Side-chain changes in a minibinder against a Shewanella sulfurtransferase

The target is a sulfurtransferase from Shewanella, or possibly one domain of it: MSILTKICQWLPFGKVPEMHAQGVYKRLQKNDVQIIDVRSKMEWDRSHIEGSINLPITSLSIDAIKQLELSPEITTVVICLSAHRSIPGVRKLKQFGFTDVYQLEGGMLSWWKLSLPTSK

The starting binder has the sequence: GISEKEFMAAIYRFYMAYDKEYYRWYQRIRSARTSEETKRRADREVGQTPEMRAAMRIVLAAA

Computed backbone of the complex, before any changes:
Amino acid sequence: MSILTKICQWLPFGKVPEMHAQGVYKRLQKNDVQIIDVRSKMEWDRSHIEGSINLPITSLSIDAIKQLELSPEITTVVICLSAHRSIPGVRKLKQFGFTDVYQLEGGMLSWWKLSLPTSK
Amino acid sequence: GISEKEFMAAIYRFYMAYDKEYYRWYQRIRSARTSEETKRRADREVGQTPEMRAAMRIVLAAA
């Protein structure tokens, strides 16, 4: 793997599928979505979407997915603060066999802006 | 390059710097644009700061 390919794999740039916060909320209310929050534990503890699973982006691995018993077949939304760290998160999950993966458009900033429910 | 652990530490450092600068930038704007347009503008205005250039040099050195 070239140095540029290695760097680009992890950089928080580029385009990945997105889902709007209202759509994520509707799926959450139906238990029809798996939410993976790739922010730090400190960020997640301070405020997060109820039922989300905290898996910091730099800890994202196939072993972590197995330990957390995440399901590759479930519609999965990757969340970070601003929809930047979640870009490599979506790429990695697809590499790990997840078939229906999105990031939250605008990240937690958009969730908070719409005053959607959060937990501590 | 250097160890994978050092590379991932440099990547993490880049993420933290970017989110800090992005949050400051985001506080200033009142964009009604699409997520893609907002992201492109952020990449240009935040990504080219001296802070982000320094963080990128660390990633390149660690790769």
């Amino acid at each position: 793997m070239s140095i540029l390919t290695k760097i680009c794999q992890w950089l928080p740039f580029g385009k990945v599928p997105e889902m709007h916060a209202q759509g994520v909320y509707k799926r959450l209310q139906k238990n029809d979505v798996q939410i993976i929050d790739v922010r730090s534990k400190m960020e997640w503890d301070r405020s997060h979407i109820e039922g989300s699973i905290n898996l910091p982006i730099t800890s994202l691995s196939i072993d972590a997915i197995k330990q957390l018993e995440l399901s590759p077949e479930i519609t999965t939304v990757v969340i970070c603060l601003s929809a930047h760290r979640s870009i490599p998160g979506v790429r990695k999950l697809k590499q790990f066999g997840f078939t229906d993966v999105y990031q939250l458009e605008g990240g937690m900033l958009s969730w908070w802006k719409l005053s959607l429910p959060t937990s501590k | 390059g250097i160890s994978e652990k050092e590379f991932m530490a440099a990547i993490y450092r880049f993420y933290m710097a970017y989110d800090k600068e992005y949050y400051r930038w985001y506080q200033r704007i009142r964009s009604a644009r699409t997520s893609e347009e907002t992201k492109r503008r952020a990449d240009r205005e935040v990504g080219q700061t001296p802070e982000m250039r320094a963080a990128m040099r660390i990633v390149l050195a660690a790769a």

All structures here are predicted, and every binding outcome is computed from them rather than measured.

The first mutant carries F7L in helix 1 and is predicted to bind far more weakly than the template, meaning the best design so far, here the starting binder. The binder's F7 lies against target K6, I7 and W10, whereas the leucine mutant cannot be placed reliably on the target. A broad aromatic ring may cover this patch in a way that a smaller, branched side chain cannot.

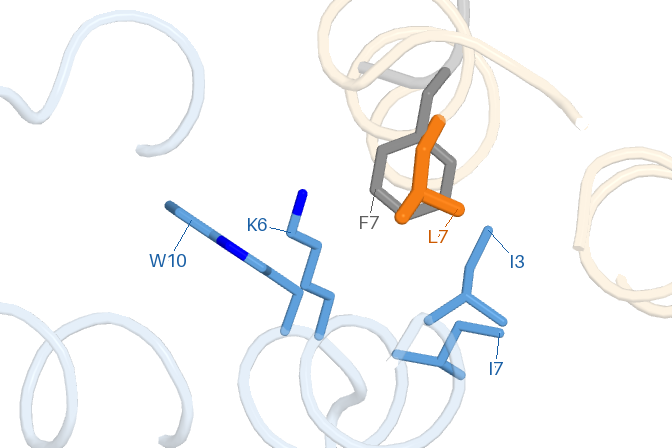
F7L near target I3, K6, I7 and W10, with the old side chain gray, the new one orange and target residues blue. The close-ups each come from a single predicted structure, whose polar contacts are dashed; the text counts only contacts that most of the models share.

The effect of M8V, at the next position, is to reduce predicted binding sharply. Methionine reaches target W10 and T58, but valine yields no dependable model of the complex. Valine is shorter and its β-branching suits helices poorly, so lost reach or a less stable helix could be responsible.

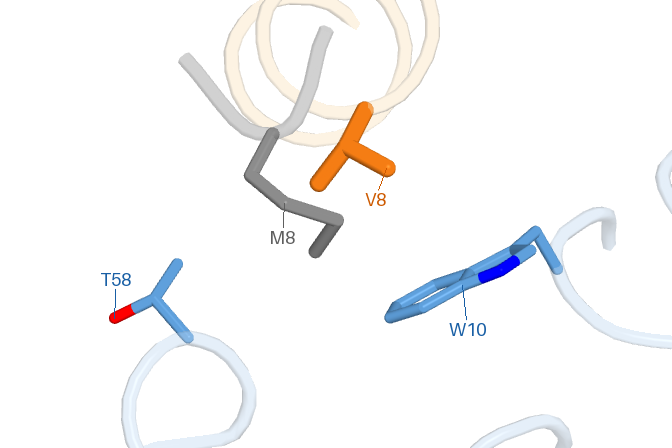
M8V with target W10 and T58.

The consequence of F14I, further along helix 1, is greatly strengthened binding in the prediction. Phenylalanine contacts L11, P12 and F13 in a target loop, while isoleucine keeps only P12. Nearby, binder I11 and Y18 gain contacts with target L11 and P12, respectively, and binder Y12 forms a hydrogen bond to target R85. Binder F7, M8 and Y15 lose their respective contacts with target W10, T58 and I57. The smaller hydrophobic side chain may let the helix settle more favorably against the loop. F14I enters the template.

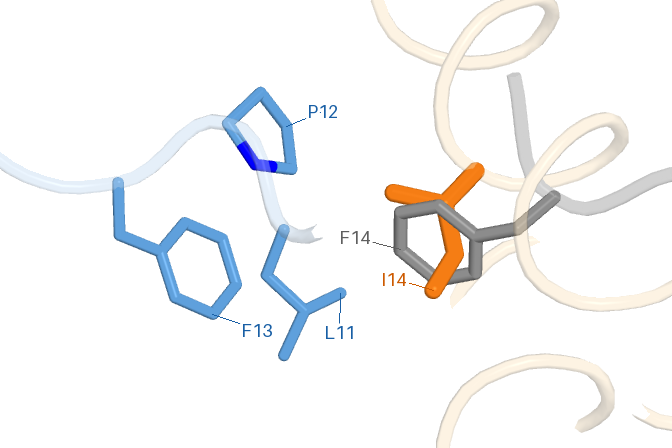
F14I with target L11, P12 and F13.

Compared with this template, the Y15D mutant is expected to bind far more weakly. Binder Y15, in helix 1, hydrogen-bonds to the backbone of target W10 and rests against target P12, R85 and P88. With aspartate, no trustworthy arrangement emerges. Although an acid might pair with the target's arginine, it probably cannot replace the ring's reach and packing surface.

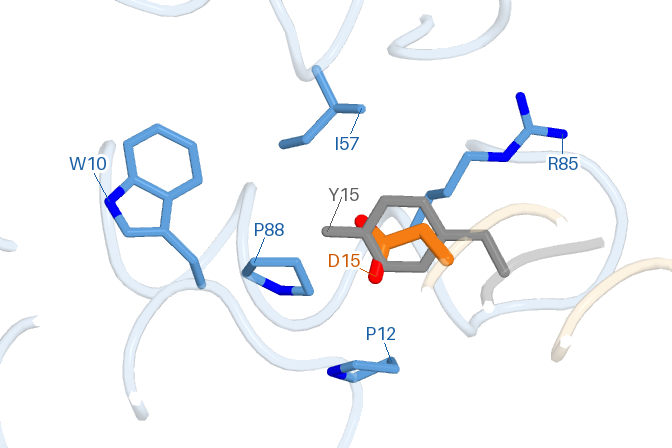
Y15D with target W10, P12, I57, R85 and P88.

A32G, in the loop after helix 1, does essentially nothing to predicted binding. Alanine touches target S110, K113 and L114, while glycine makes only a backbone hydrogen bond to S110. The bond may offset the small loss of packing. The template keeps alanine.

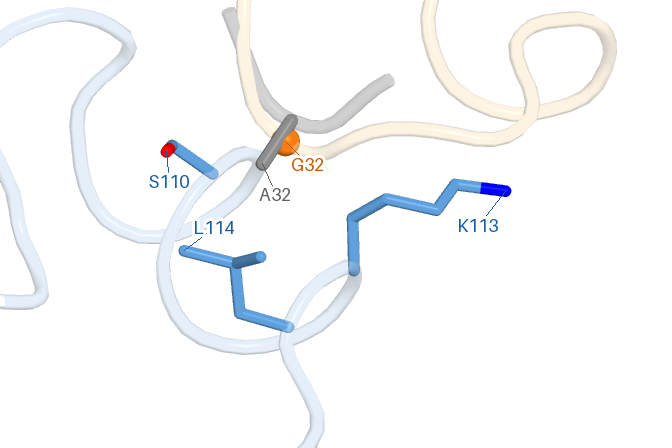
A32G with target S110, K113 and L114.

A62I, at the end of helix 3, results in weakened binding in the model. Alanine grazes target I3, and isoleucine makes similarly marginal contact with target I7. The added hydrophobic bulk finds no substantial packing, but these contacts do not explain the decline.

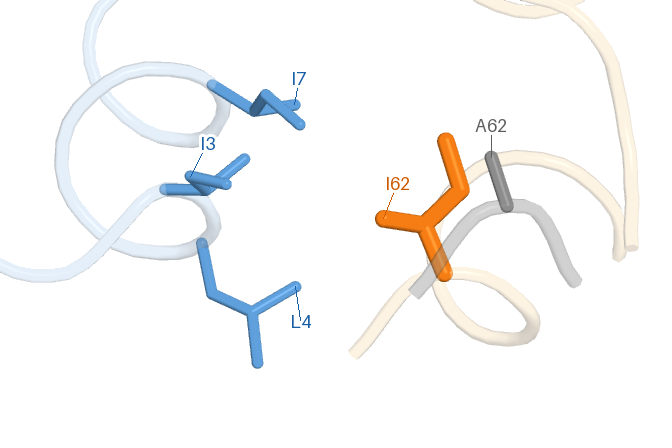
A62I with target I3, L4 and I7.

The F7D mutant is predicted to bind much more weakly than the template. Binder F7 now leans against target K6, and with aspartate the binder's placement becomes uncertain. A possible charge pair with the lysine does not appear to compensate for the ring. Together with F7L, this suggests a need for a large, flat, nonpolar side chain.

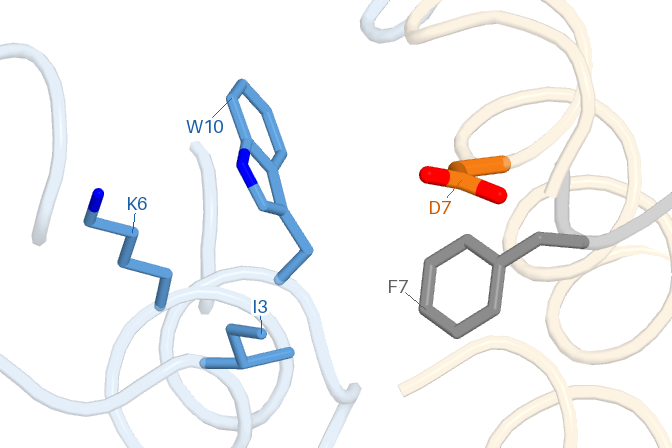
F7D with target I3, K6 and W10.

The effect of M52F, in helix 3, is to improve predicted binding. Neither side chain makes lasting contact with the target. Elsewhere, binder I14 shifts from target P12 to L11, and binder Y15 and M16 pick up target I57 and R85, respectively. Binder Y18 loses target F13, and binder Y26 loses target S110. The benefit is presumably indirect, perhaps through internal packing that adjusts how helix 1 is presented. M52F is carried forward alongside F14I.

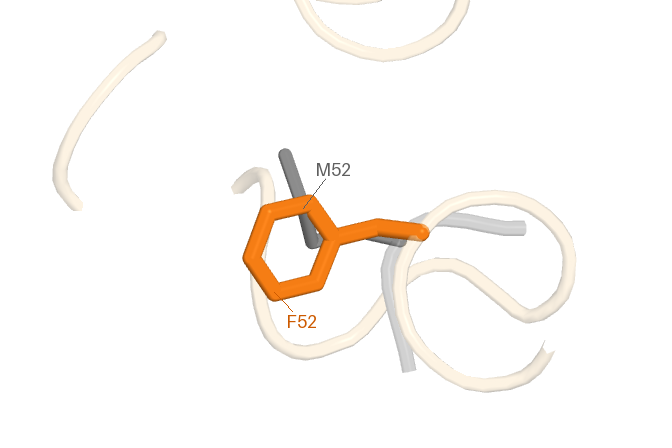
M52F, with no target residue close enough to be drawn.

R30G, in the loop after helix 1, leaves predicted binding preserved. Arginine has no consistent partner on the target, and glycine only brushes target K113. Several helix 1 contacts rearrange without net benefit. The arginine side chain appears dispensable for the interface, but the template stays as it is.

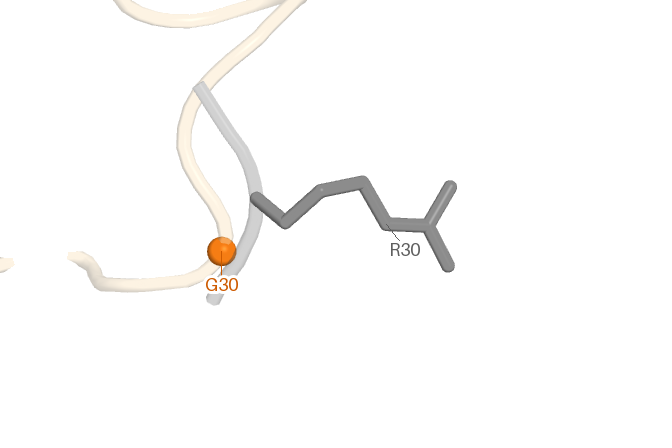
R30G, with the old binder laid onto the new pose and no target residue near enough to show.

The S35T mutant and the template are modelled as binding about equally well. Binder S35, just before helix 2, hydrogen-bonds to target E105, whereas threonine holds no stable contact. Backbone hydrogen bonds from binder R33 to target K113 and from binder E36 to target E105 also disappear, while binder Y26 gains one to K113. The serine's bond therefore seems replaceable. The change is not retained.

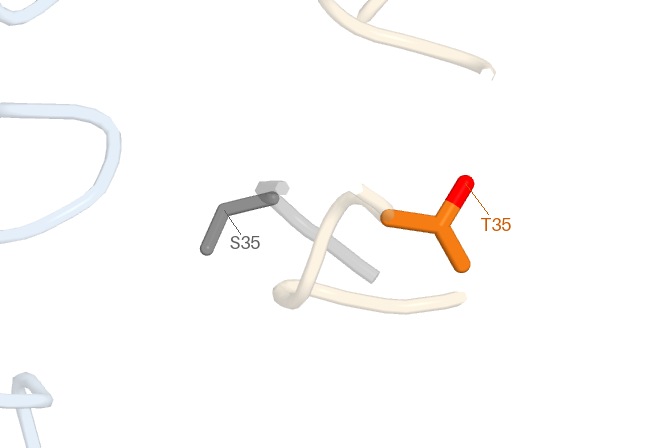
S35T, with the old binder superimposed on the new pose and no target residue within drawing range.

At the same position, S35Y reduces predicted binding. Tyrosine trades the hydrogen bond for packing against target E105 and G106. Threonine loses the same bond and the same neighboring backbone bonds without penalty, so the likelier cause is the difficulty of fitting a bulky ring between the binder and target loops.

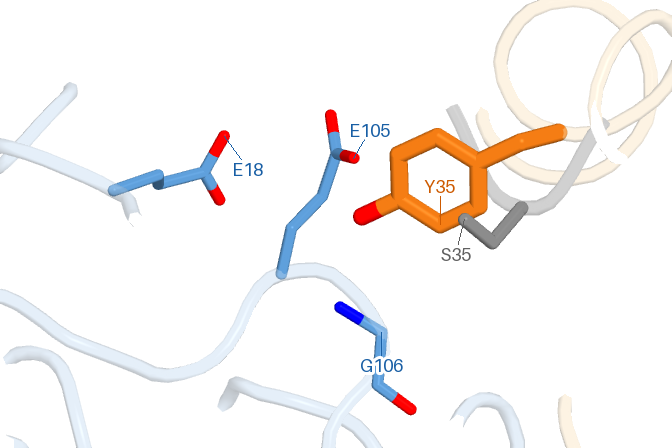
S35Y with target E18, E105 and G106.

The consequence of Y15M is greatly weakened binding in the prediction. Methionine preserves the tyrosine's contacts with target I57, R85 and P88, but gives up P12 and the hydrogen bond to the W10 backbone. The bond between binder Y12 and target R85 is among the other losses. A flexible hydrophobic chain seems to replace only part of what the ring and its hydroxyl provide.

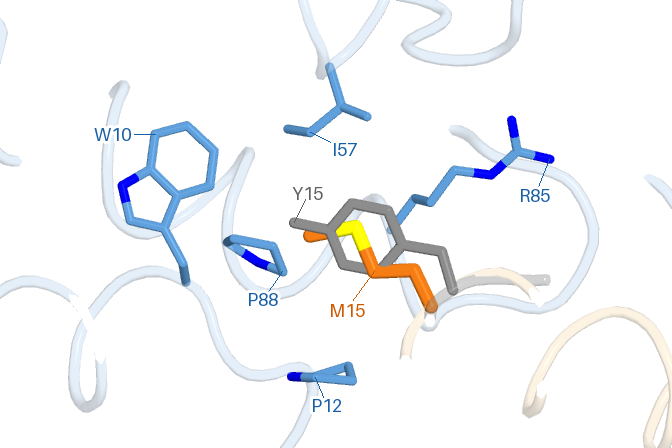
Y15M with target W10, P12, I57, R85 and P88.

Against the template, the A62F mutant is expected to bind about the same. Phenylalanine turns the alanine's glancing contact with target I3 into fuller packing, yet brings no advantage and is not kept. Taken with A62I, this suggests that extra hydrophobic bulk has little to offer at this edge of the interface.

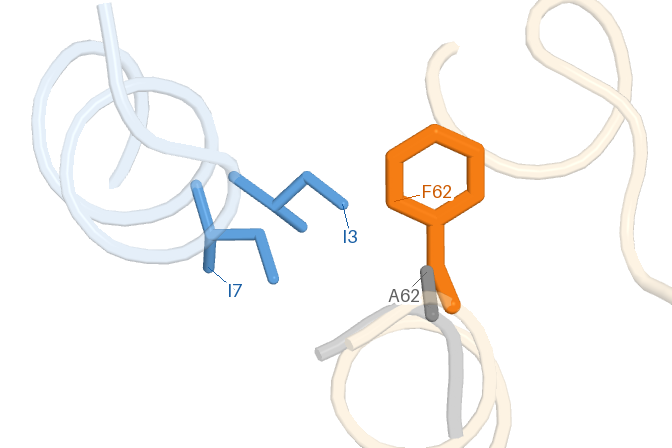
A62F with target I3 and I7.

Y26Q, near the end of helix 1, has essentially no effect on computed binding. Glutamine lies against target L109 as tyrosine does, and the position adds a backbone hydrogen bond to target K113. The methylene groups of glutamine may supply enough nonpolar surface to make a ring unnecessary here. Tyrosine remains in the template.

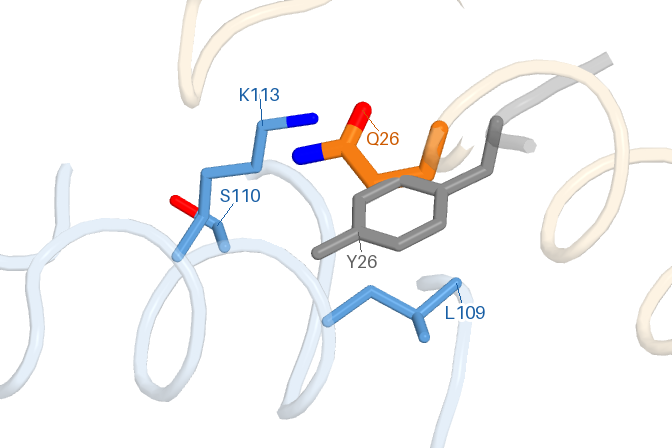
Y26Q with target L109, S110 and K113.

D19L, in helix 1, results in much weaker predicted binding. Aspartate touches target L81, hydrogen-bonds to target S82 and forms a salt bridge with target R85. Leucine retains only the L81 contact, and binder Y12 also loses its hold on target T58 and R85. Because the two side chains are broadly similar in shape, the loss points to the carboxylate and its polar partners.

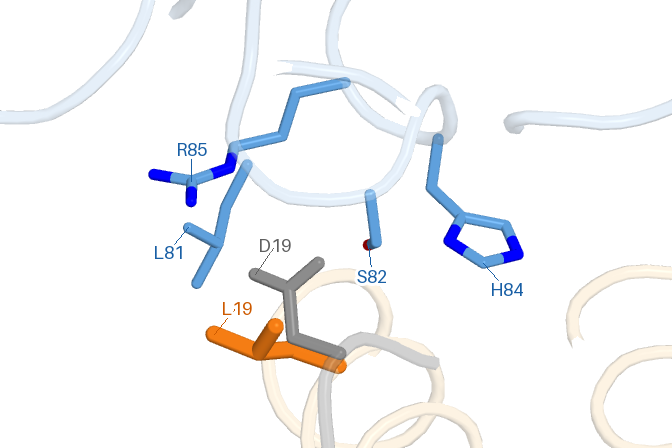
D19L with target L81, S82, H84 and R85.

The Y15L mutant is predicted to bind more weakly than the template. Leucine stays against target P12 and R85, but loses I57, P88 and the hydrogen bond to the W10 backbone. The penalty is smaller than with methionine or aspartate, possibly because leucine still covers the proline. None of these replacements matches tyrosine, which combines broad packing with a hydrogen bond.

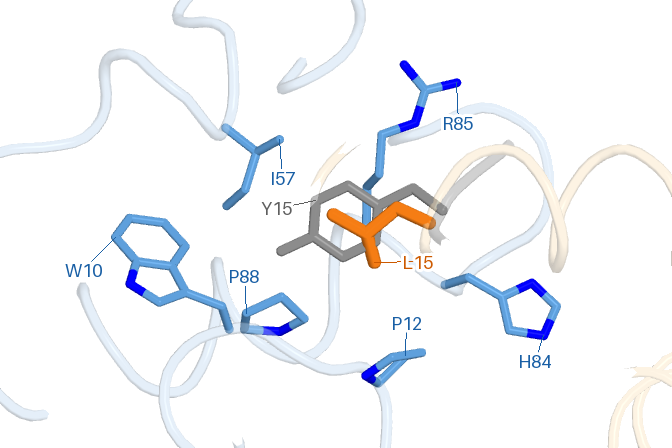
Y15L with target W10, P12, I57, H84, R85 and P88.

The effect of T34M, in the loop before helix 2, is to improve modelled binding. Threonine has no persistent target contact, and methionine only skims target E105. Binder Y12, I14 and Y18 gain packing against target R85, P12 and F13, respectively, while binder I14, Y15 and Y22 lose target L11, I57 and L109. The methionine's own contact does not explain the gain, which may reflect a shift in how the binder sits. T34M joins the template.

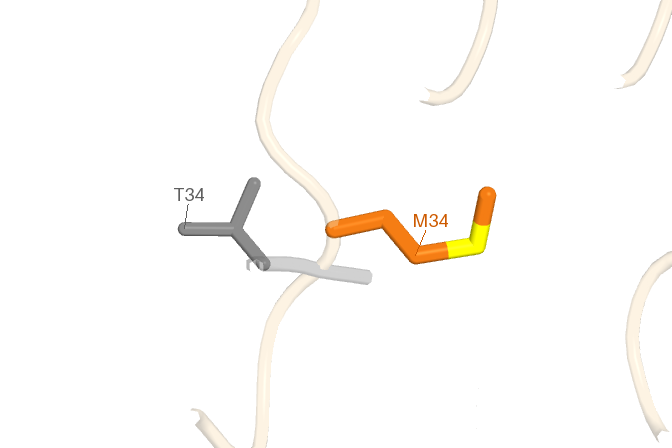
T34M, with no target residue close enough to be drawn.

On this template, A32S leaves predicted binding preserved. Both alanine and serine make a backbone hydrogen bond to target S110 and sit against target K113 and L114. The added hydroxyl finds no new partner on the target, and the change is not kept.

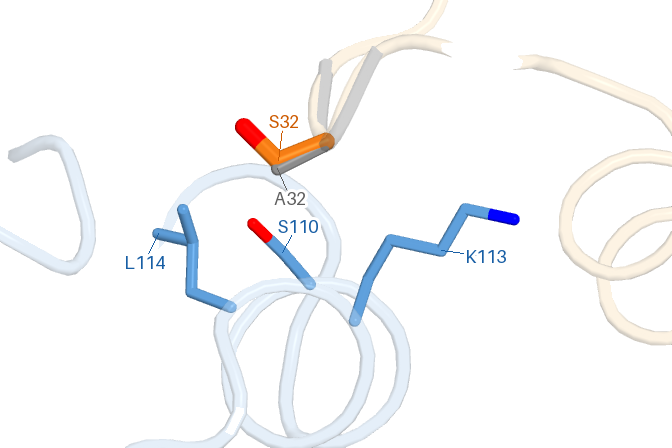
A32S with target S110, K113 and L114.

The A32G mutant, now made with M52F and T34M present, is expected to bind about as well as the template. Glycine loses the packing against target K113 and L114 but keeps the backbone bond to target S110. This agrees with the earlier glycine result and suggests that the alanine's methyl group contributes little. The template is unchanged.

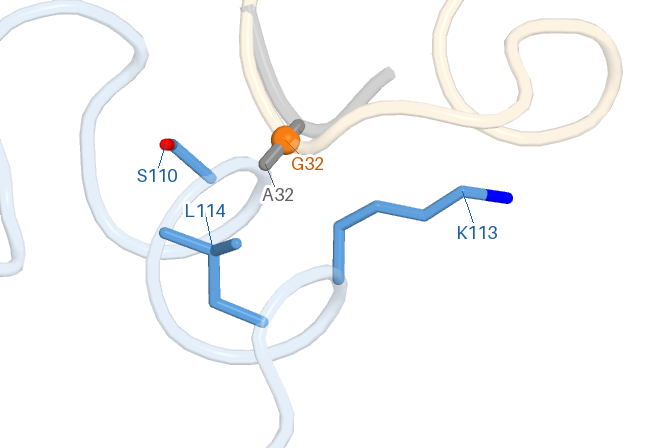
A32G on the later template, with target S110, K113 and L114.

The best design combines F14I, M52F and T34M. Its interface is modelled with confidence, and it is predicted to bind far better than the starting binder. Its sequence is: GISEKEFMAAIYRIYMAYDKEYYRWYQRIRSARMSEETKRRADREVGQTPEFRAAMRIVLAAA

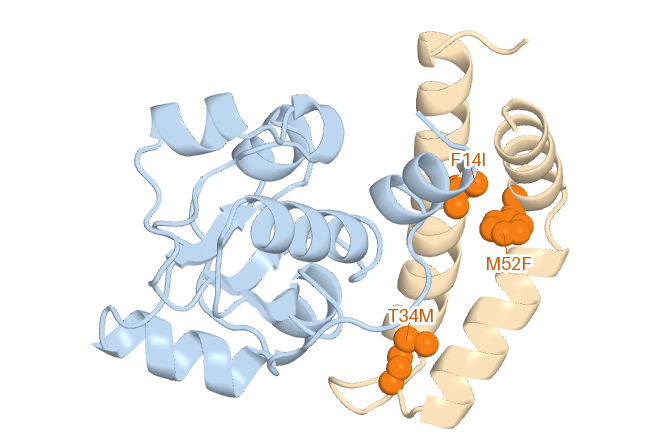
The final complex, with the target pale blue, the binder pale orange and side chains that differ from the start shown as orange spheres.

The predictions favor a binder whose first helix carries the interface. Toward its start, they prefer an aromatic ring at position 7 against target K6 and W10, and a long hydrophobic side chain such as methionine at position 8, also against W10. Position 14 does better with compact isoleucine than with phenylalanine beside target P12. Position 15 favors tyrosine, which spans target P12, R85 and P88 while bonding to the W10 backbone, and position 19 favors aspartate, paired with target S82 and R85. Binder I11, Y12, Y18, Y22 and Y23 extend this face, although no mutant tests them directly.

Away from that face, the predictions favor phenylalanine at binder position 52 and methionine at 34, both apparently acting indirectly. They tolerate glutamine at 26, glycine at 30, glycine or serine at 32, threonine at 35 and phenylalanine at 62, without gain. They argue against removing the rings at 7 and 15, placing a short branched residue at 8, making position 19 nonpolar, and introducing tyrosine at 35 or isoleucine at 62.